Interviewer: The target is peptide-methionine (R)-S-oxide reductase MsrB from Roseobacteraceae.

Target sequence: MPVEETEAAFENEFWDHWEVGIYVEATSGEPLFASYDKYDAGNGWPSFLRPIAEEKIVEVNEREHGAIRILLRSKATNRHIGYLLLDGPEPTGLIYCIKSSAIRFVPIDALPQS

Starting binder: RRRRRRHRRRRRRLEEMLEELASMSDDQKDQWLDALDAIMERGEDDPDEADKWYALAEAILKKLLQ

The predicted pose of the binder on its target:
Amino acid sequence: MPVEETEAAFENEFWDHWEVGIYVEATSGEPLFASYDKYDAGNGWPSFLRPIAEEKIVEVNEREHGAIRILLRSKATNRHIGYLLLDGPEPTGLIYCIKSSAIRFVPIDALPQS
Amino acid sequence: RRRRRRHRRRRRRLEEMLEELASMSDDQKDQWLDALDAIMERGEDDPDEADKWYALAEAILKKLLQ
């Protein structure tokens, strides 16, 4: 198990947040995930099918207690942002399981033409 | 199909807005330009959902250009 987290499943800011916009890295403000890729993975954390740009995220294979886990880090800040799970839904098969404390939300005001 | 023609026109308009944004001197905008390029690519790669990706890119550009 990694160092204990300060947030719990189903008890964090973005697990049930569904507004349209962009999730940015908490310290740098770099865009990492779009709301259109967010989905309910049932794990109590904000989860995404893929990042906006894969090259902005570093995947680190980690062996802990005999299990292999894939940590996700921001390339720009090297901060731990979550985990990559491989049993996700189509089309990617992936779950980007992200800590709410690692991101902030930028709402995109979609005031349409009308 | 009519949808493909509409997407090409919207893409060209968005590219003009991207060029305008890129001409502005603002270091923070480079990160958003990278994201916008990726979002535009999503619309190009997925015609069935292109409308929402292009709309998202346009909304971001309008906020950044204000």
């Amino acid at each position: 198990m990694p160092v204990e987290e300060t947030e719990a499943a189903f008890e964090n800011e973005f697990w049930d947040h569904w507004e349209v916009g962009i999730y940015v890295e908490a310290t740098s403000g770099e865009p990492l995930f779009a709301s259109y890729d967010k989905y309910d993975a049932g794990n109590g954390w904000p989860s995404f099918l893929r990042p906006i740009a894969e090259e902005k995220i570093v995947e680190v294979n980690e062996r802990e207690h005999g299990a292999i886990r894939i940590l996700l880090r921001s390339k720009a800040t090297n901060r731990h942002i979550g985990y990559l799970l491989l049993d996700g839904p189509e089309p990617t098969g992936l779950i980007y399981c992200i800590k709410s404390s690692a991101i902030r939300f930028v709402p995109i005001d979609a005031l349409p033409q009308s | 199909r009519r949808r493909r023609r509409r997407h090409r026109r919207r893409r060209r308009r968005l590219e003009e807005m991207l060029e305008e944004l890129a001409s502005m001197s603002d270091d923070q905008k480079d990160q958003w330009l990278d994201a916008l390029d990726a979002i535009m690519e999503r619309g190009e790669d997925d015609p069935d959902e292109a409308d929402k990706w292009y709309a998202l890119a346009e909304a971001i550009l309008k906020k950044l250009l204000q």

Designer: All structures and effects here are computed, not measured, with each outcome drawn from comparing predicted interfaces.

Interviewer: Do R42K and L56A together render the binder less effective at binding the target?

Designer: Yes, far less effective, by prediction. The binder's Arg42, on helix 2, forms a salt bridge with the target's Asp37, lies against Arg50 and hydrogen-bonds to the Pro51 backbone. Its Leu56, on helix 3, rests on the target's Tyr36 and Ile108. With both replaced, no reliable bound arrangement emerges, and the blame cannot be divided.

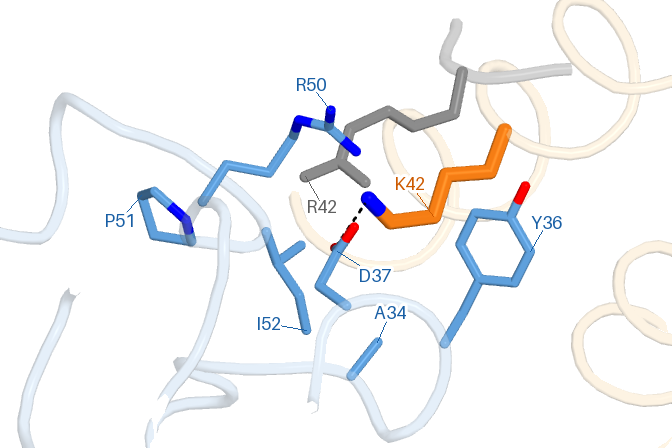
R42K is shown with the old side chain gray, the new one orange, and target residues including Asp37, Arg50 and Pro51 blue. The close-ups each come from a single predicted structure, whose polar contacts are dashed; a bond that most other predictions lack is treated as absent in the text.

Interviewer: Say we engineer M40I into the binder. Gain, loss, or no real change?

Designer: No real change is predicted. Neither methionine nor isoleucine at this helix 2 position keeps steady contact with the target. The binder's Leu56 picks up the target's Ala110, but the starting design remains the reference.

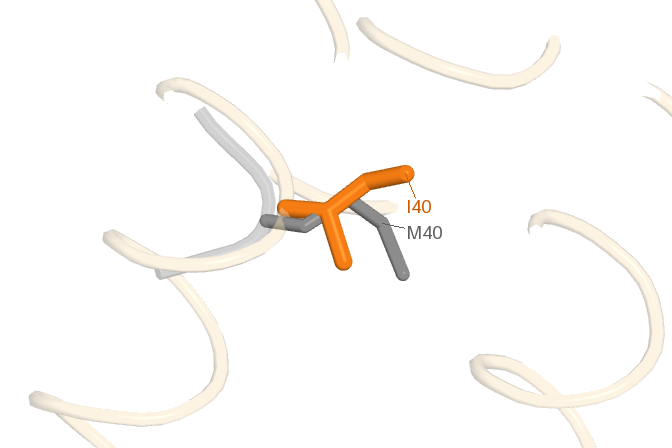
M40I is shown with no target residue near enough to draw.

Interviewer: How would binding shift if the binder took on R42Y?

Designer: It would probably not shift. Tyrosine gives up the salt bridge to the target's Asp37, but also removes a positive charge from beside Arg50. It lies against Arg50 and Ile52 and hydrogen-bonds to the backbone of Pro51 and Ile52. Those trades may cancel, so the salt bridge looks replaceable.

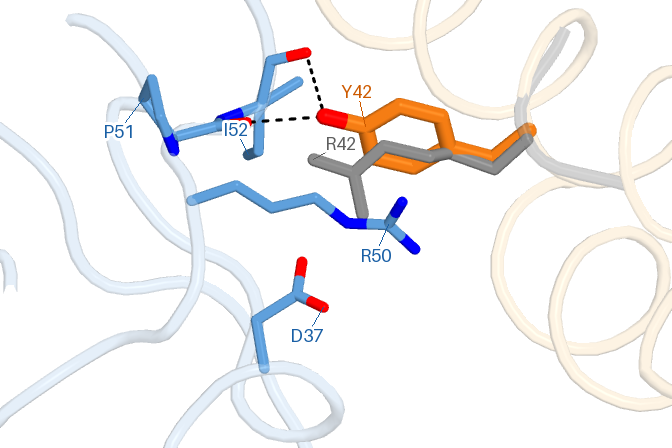
R42Y is shown with the target's Asp37, Arg50, Pro51 and Ile52.

Interviewer: Would one anticipate the R42N candidate binding less well than the reference?

Designer: Yes, much weaker binding is predicted. Asparagine only grazes the target's Arg50, and both the salt bridge and the backbone hydrogen bond disappear. Since arginine and tyrosine both serve, I infer that this position needs enough reach to lie along the target's loop and bond to it.

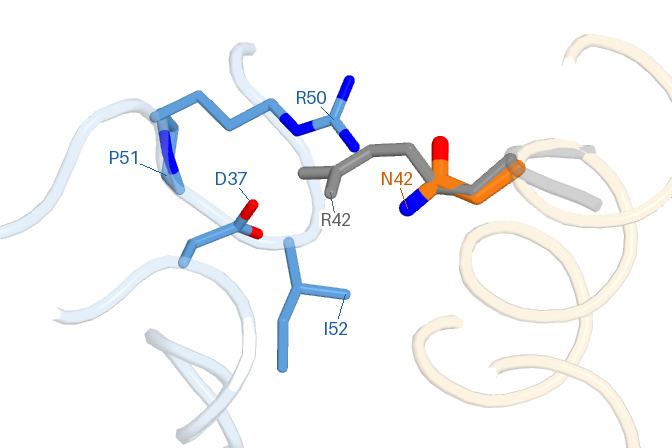
R42N is shown beside the target's Asp37 and its Arg50 to Ile52 stretch.

Interviewer: If you tried D46N, what outcome would you anticipate?

Designer: An improvement in predicted binding, and this candidate becomes the reference. Position 46 sits in a binder loop, with no lasting target contact before or after. The mutation removes a negative charge, but the contacts don't explain the gain.

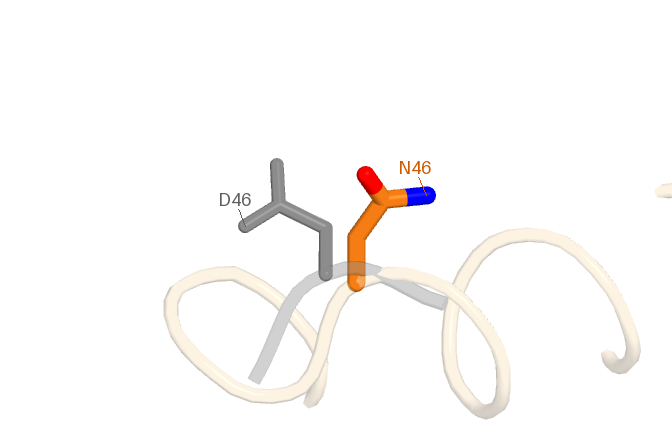
D46N is shown, with no target residue within drawing range.

Interviewer: Tell me whether Q31L leaves binding better or worse than the reference.

Designer: Neither; predicted binding looks about equal. On the binder's helix 2, leucine leans on the target's Glu30 as glutamine does, and the neighbouring binder residue Trp32 adds a contact with the target's Val106. The amide seems dispensable here, though Gln31 stays.

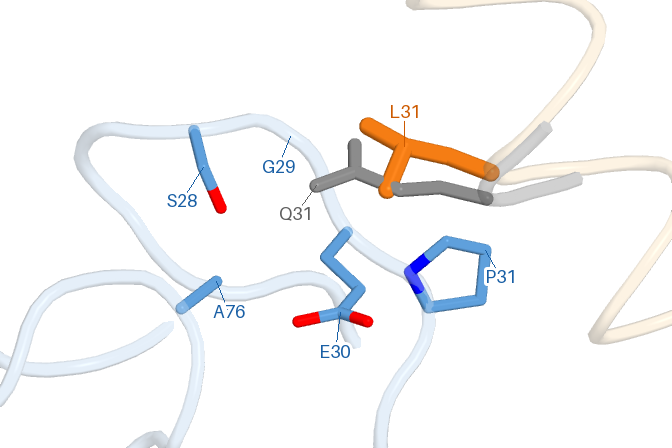
Q31L is shown with the target's Ser28, Gly29, Glu30 and Pro31.

Interviewer: Does Q31E render the binder less effective?

Designer: Yes, it is predicted to be less effective. Glutamate has nearly glutamine's shape and still touches the target's Glu30, but now negative charges sit side by side. Repulsion is the likely cost, as neutral leucine is tolerated.

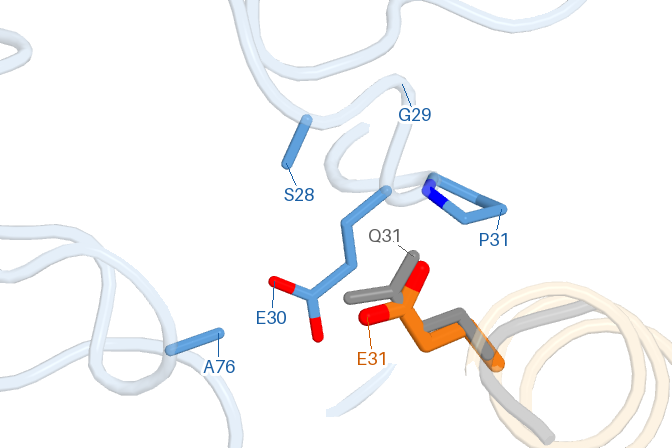
Q31E is shown near the target's Ser28, Glu30 and Pro31.

Interviewer: Say we engineer in Q31F and A59K. Gain, loss, or no real change?

Designer: A predicted loss. The binder's Phe31 spreads beyond the target's Glu30 to Ser28 and Ala76. On helix 3, Lys59 reaches the target's Ile108 as well as Ala110, which alanine already touches. Elsewhere, the binder's Gln28 bonds to the target's Ser28 backbone and its Trp32 meets Val106, while its Lys63 leaves Ile108. Added contacts evidently don't guarantee a gain, and either mutation could be responsible.

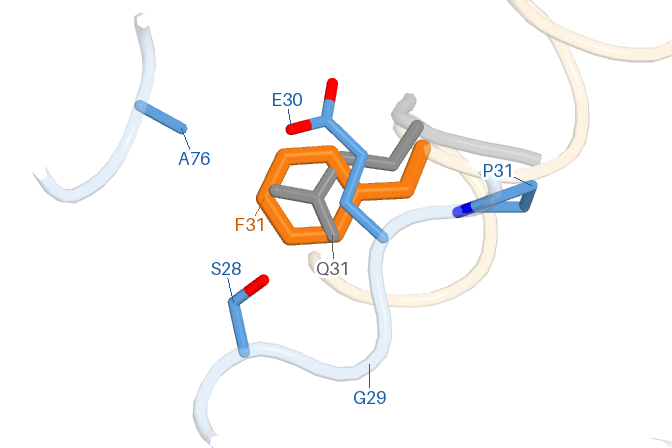
Q31F is shown with the target's Ser28, Glu30 and Ala76.

Interviewer: How would binding shift with D27P?

Designer: It would probably strengthen, by prediction, so this is the new reference. Position 27, early in helix 2, has no steady target contact either way. The binder's Gln31 gains a hydrogen bond to the target's Ser28 backbone and its Trp32 reaches Val106, while its Trp53 loses Asp37 and its Lys63 loses Pro107 and Ile108. Proline often suits the first turn of a helix and may steady this one, but that is an inference.

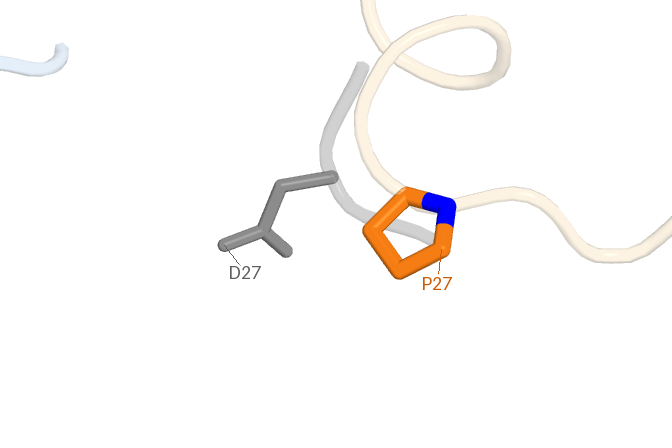
D27P is shown without target residues, as none lies close enough.

Interviewer: Would one anticipate the W32Y candidate binding less well?

Designer: No, comparable binding is expected. The binder's Trp32 covers a hydrophobic patch made of the target's Ile22, Val24, Pro31 and Val106. The smaller tyrosine keeps Ile22 and Pro31, which suggests that an aromatic ring on that part of the patch is enough.

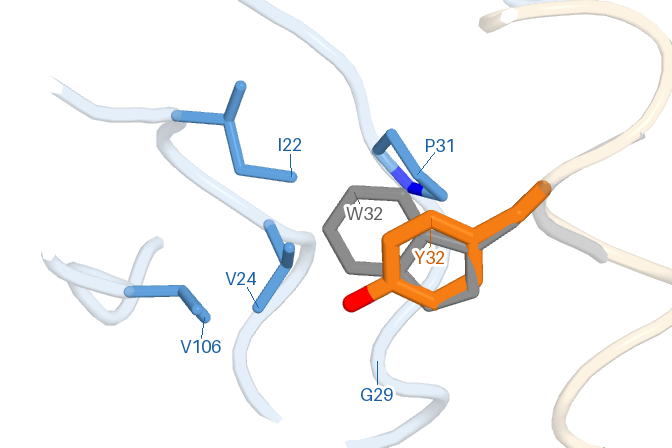
W32Y is shown with the target's Ile22, Val24, Pro31 and Val106.

Interviewer: If you tried D51E, what would you anticipate?

Designer: Essentially no change in predicted binding. On the binder's helix 3, aspartate brushes the target's Pro112, and glutamate brushes Gln113 and Ser114 instead. The charge is the same, and neither really engages the target's tail.

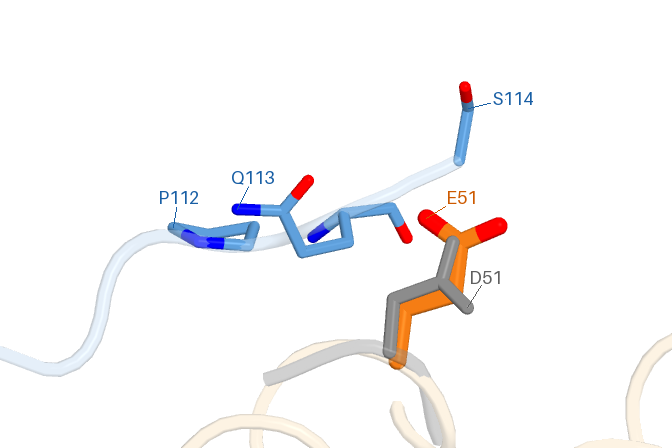
D51E is shown with the target's Pro112, Gln113 and Ser114.

Interviewer: Tell me whether L56K leaves binding better or worse.

Designer: Far worse, the prediction says. The binder's Leu56 nestles among the target's Tyr36, Ile108 and Ala110, and with lysine there the binder has no dependable placement. Burying a charge among those largely nonpolar side chains is probably too costly. This mutation comes alone, so it shows that position 56 matters in itself.

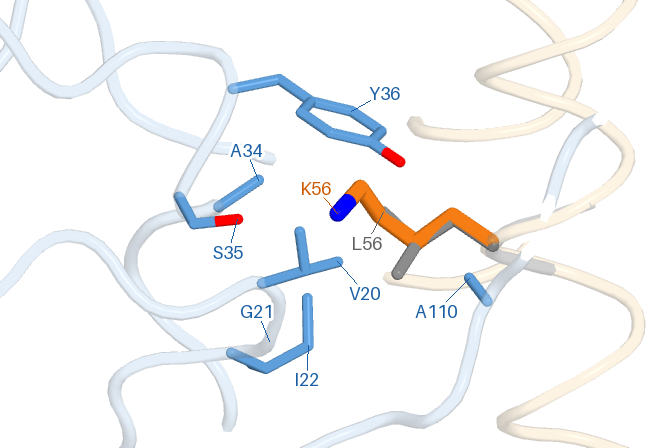
L56K is laid onto the earlier design's pose, near the target's Ile22, Tyr36 and Ala110.

Interviewer: Does A55L render the binder less effective?

Designer: No, it is predicted to be equally effective. The binder's Ala55, on helix 3, skims the target's Ala110, Leu111 and Pro112. Leucine settles against Pro112, and the binder's Trp53 regains the target's Asp37. Extra bulk at this edge seems to buy little, so the reference stands.

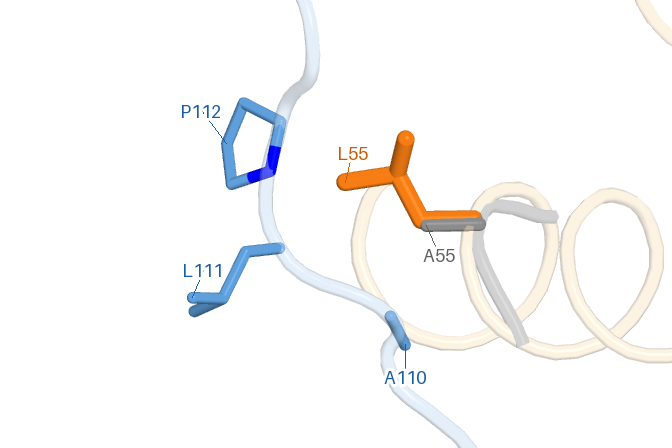
A55L is shown with the target's Ala110, Leu111 and Pro112.

Interviewer: Say we engineer in I60W. Gain, loss, or no real change?

Designer: No real change is expected. On helix 3, tryptophan keeps isoleucine's contacts with the target's Ile22 and Ile108 and adds Pro31. However, the binder's Trp32 loses Ile22 and Val24, so the rings may be competing for one patch. The binder's Gln28 also replaces its Gln31 in bonding to the target's Ser28, and its Trp53 regains Asp37.

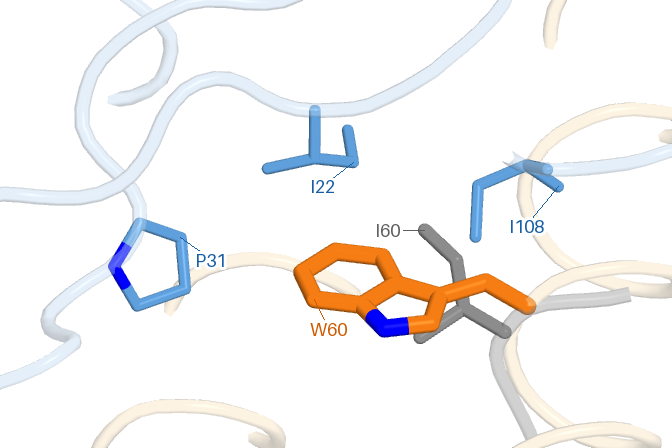
I60W is shown with the target's Ile22, Pro31 and Ile108.

Interviewer: How would binding shift with A35I?

Designer: It is predicted to weaken a great deal. The binder's Ala35, on helix 2, sits against the target's Pro31. Isoleucine touches Ile52 too, but the binder's Gln31 loses the target's Ser28 and Glu30, and its Asp34 stops packing against the target's Lys56. The larger, branched side chain probably props the helix away from the surface.

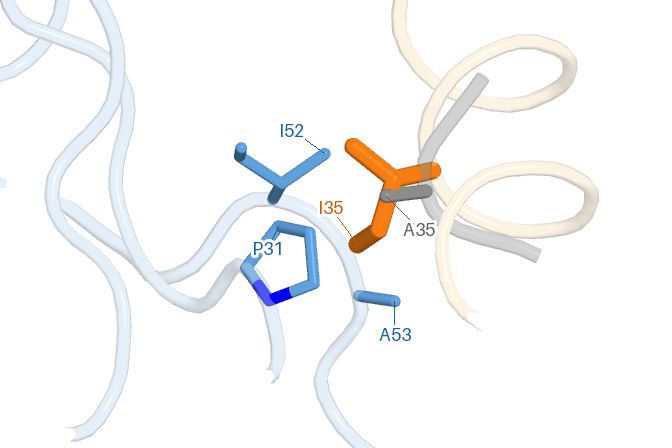
A35I is shown with the target's Pro31, Ile52 and Ala53.

Interviewer: Would one anticipate a candidate with A55G and I60T binding less well?

Designer: No, better binding is predicted, and it becomes the reference. The binder's Gly55 just skims the target's Ala110, while its Thr60 keeps Ile108 and gives up Ile22. The binder's Leu56 now reaches Ile22, its Trp53 regains Asp37, and its Lys63 meets Val106. Smaller side chains may let helix 3 settle differently, though neither mutation can be credited alone.

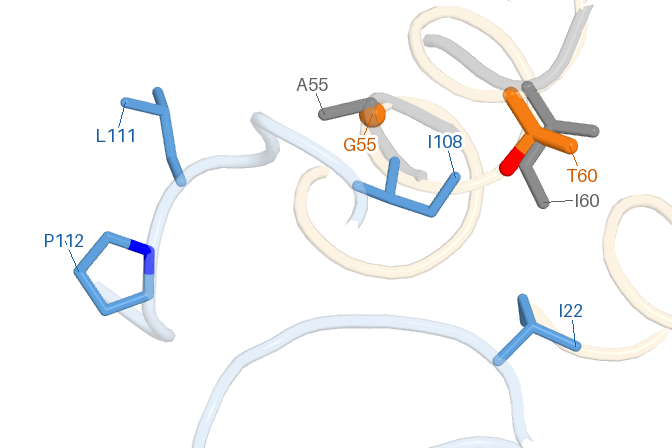
I60T and A55G are shown with the target's Ile22, Ile108, Leu111 and Pro112.

Interviewer: If you tried K52F with A59I, what would you anticipate?

Designer: A steep decline in predicted binding. On helix 3, Phe52 lies against the target's Tyr36 as lysine does, and Ile59 presses on Ile108, which alanine only grazes. Over on helix 2, the binder's Ile39 loses the target's Ile52, and its Arg42 loses its hydrogen bonds to the Pro51 and Ile52 backbone. Added bulk may tilt the binder, but I can't say which mutation does it.

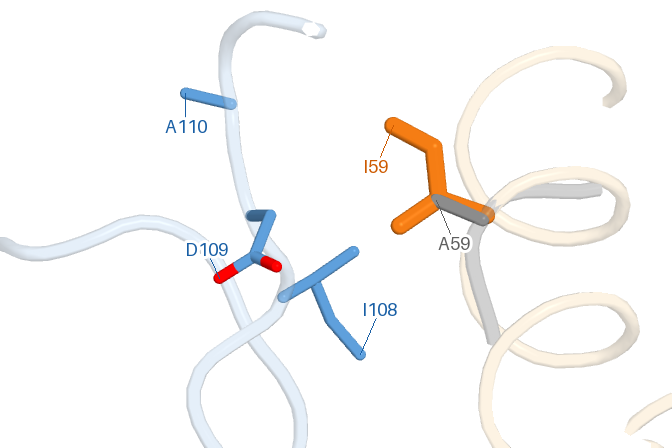
A59I is shown with the target's Ile108, Asp109 and Ala110.

Interviewer: Tell me whether K52R with L56R leaves binding better or worse.

Designer: Much worse, as predicted binding goes. In the reference, the binder's Lys52 rests on the target's Tyr36, and its Leu56 on Ile22, Tyr36 and Ile108. With both arginines, no convincing complex is predicted. Given L56K, I suspect the charge at 56, although K52R is never tested alone.

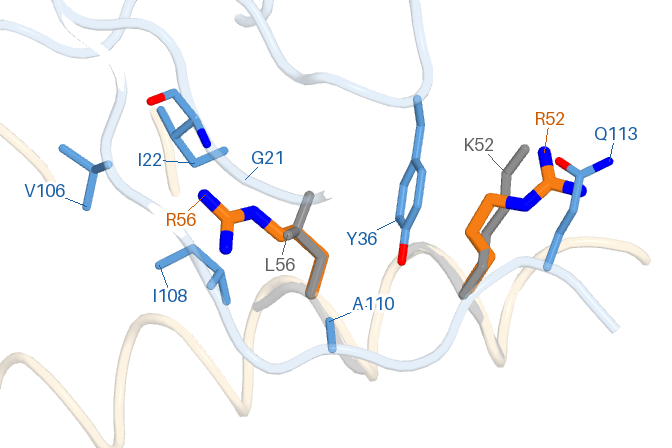
L56R and K52R are laid onto the earlier design's pose, near the target's Ile22, Tyr36 and Ile108.

Interviewer: Which design comes out best overall?

Designer: The one carrying D27P, D46N, A55G and I60T. Its interface is confidently modelled, and it is predicted to bind far better than the start.

Final binder: RRRRRRHRRRRRRLEEMLEELASMSDPQKDQWLDALDAIMERGEDNPDEADKWYGLAEATLKKLLQ

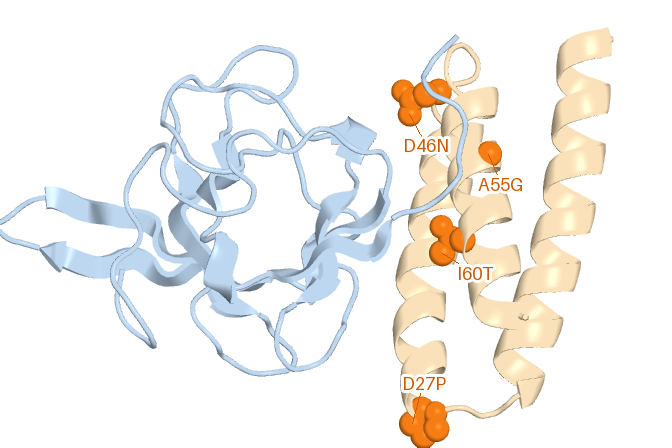
The whole final complex is shown with the target pale blue, the binder pale orange, and side chains that differ from the start as orange spheres.

Interviewer: What does this target want from a binder?

Designer: The predictions favor two helices covering the hydrophobic surface around the target's Ile22, Pro31, Tyr36, Ile52 and Ile108. On binder helix 2, they favor a neutral residue such as glutamine or leucine at 31, an aromatic at 32, small alanine at 35, and a far-reaching hydrogen bonder, arginine or tyrosine, at 42. The binder's Asp34 pairs with the target's Lys56, and its Ala38 and Ile39 cover Ile52, though none of these is varied.

On binder helix 3, they favor leucine at 56, with Lys52 and Trp53 alongside on the target's Tyr36, and glycine at 55 paired with threonine at 60. Away from the contacts, they favor Pro27 and Asn46 in the binder.

They argue against a positive charge at binder position 56, a negative one at 31, bulk at 35 and a short side chain at 42. Enlarging Ala59 also looks risky, although that evidence comes only from paired mutations.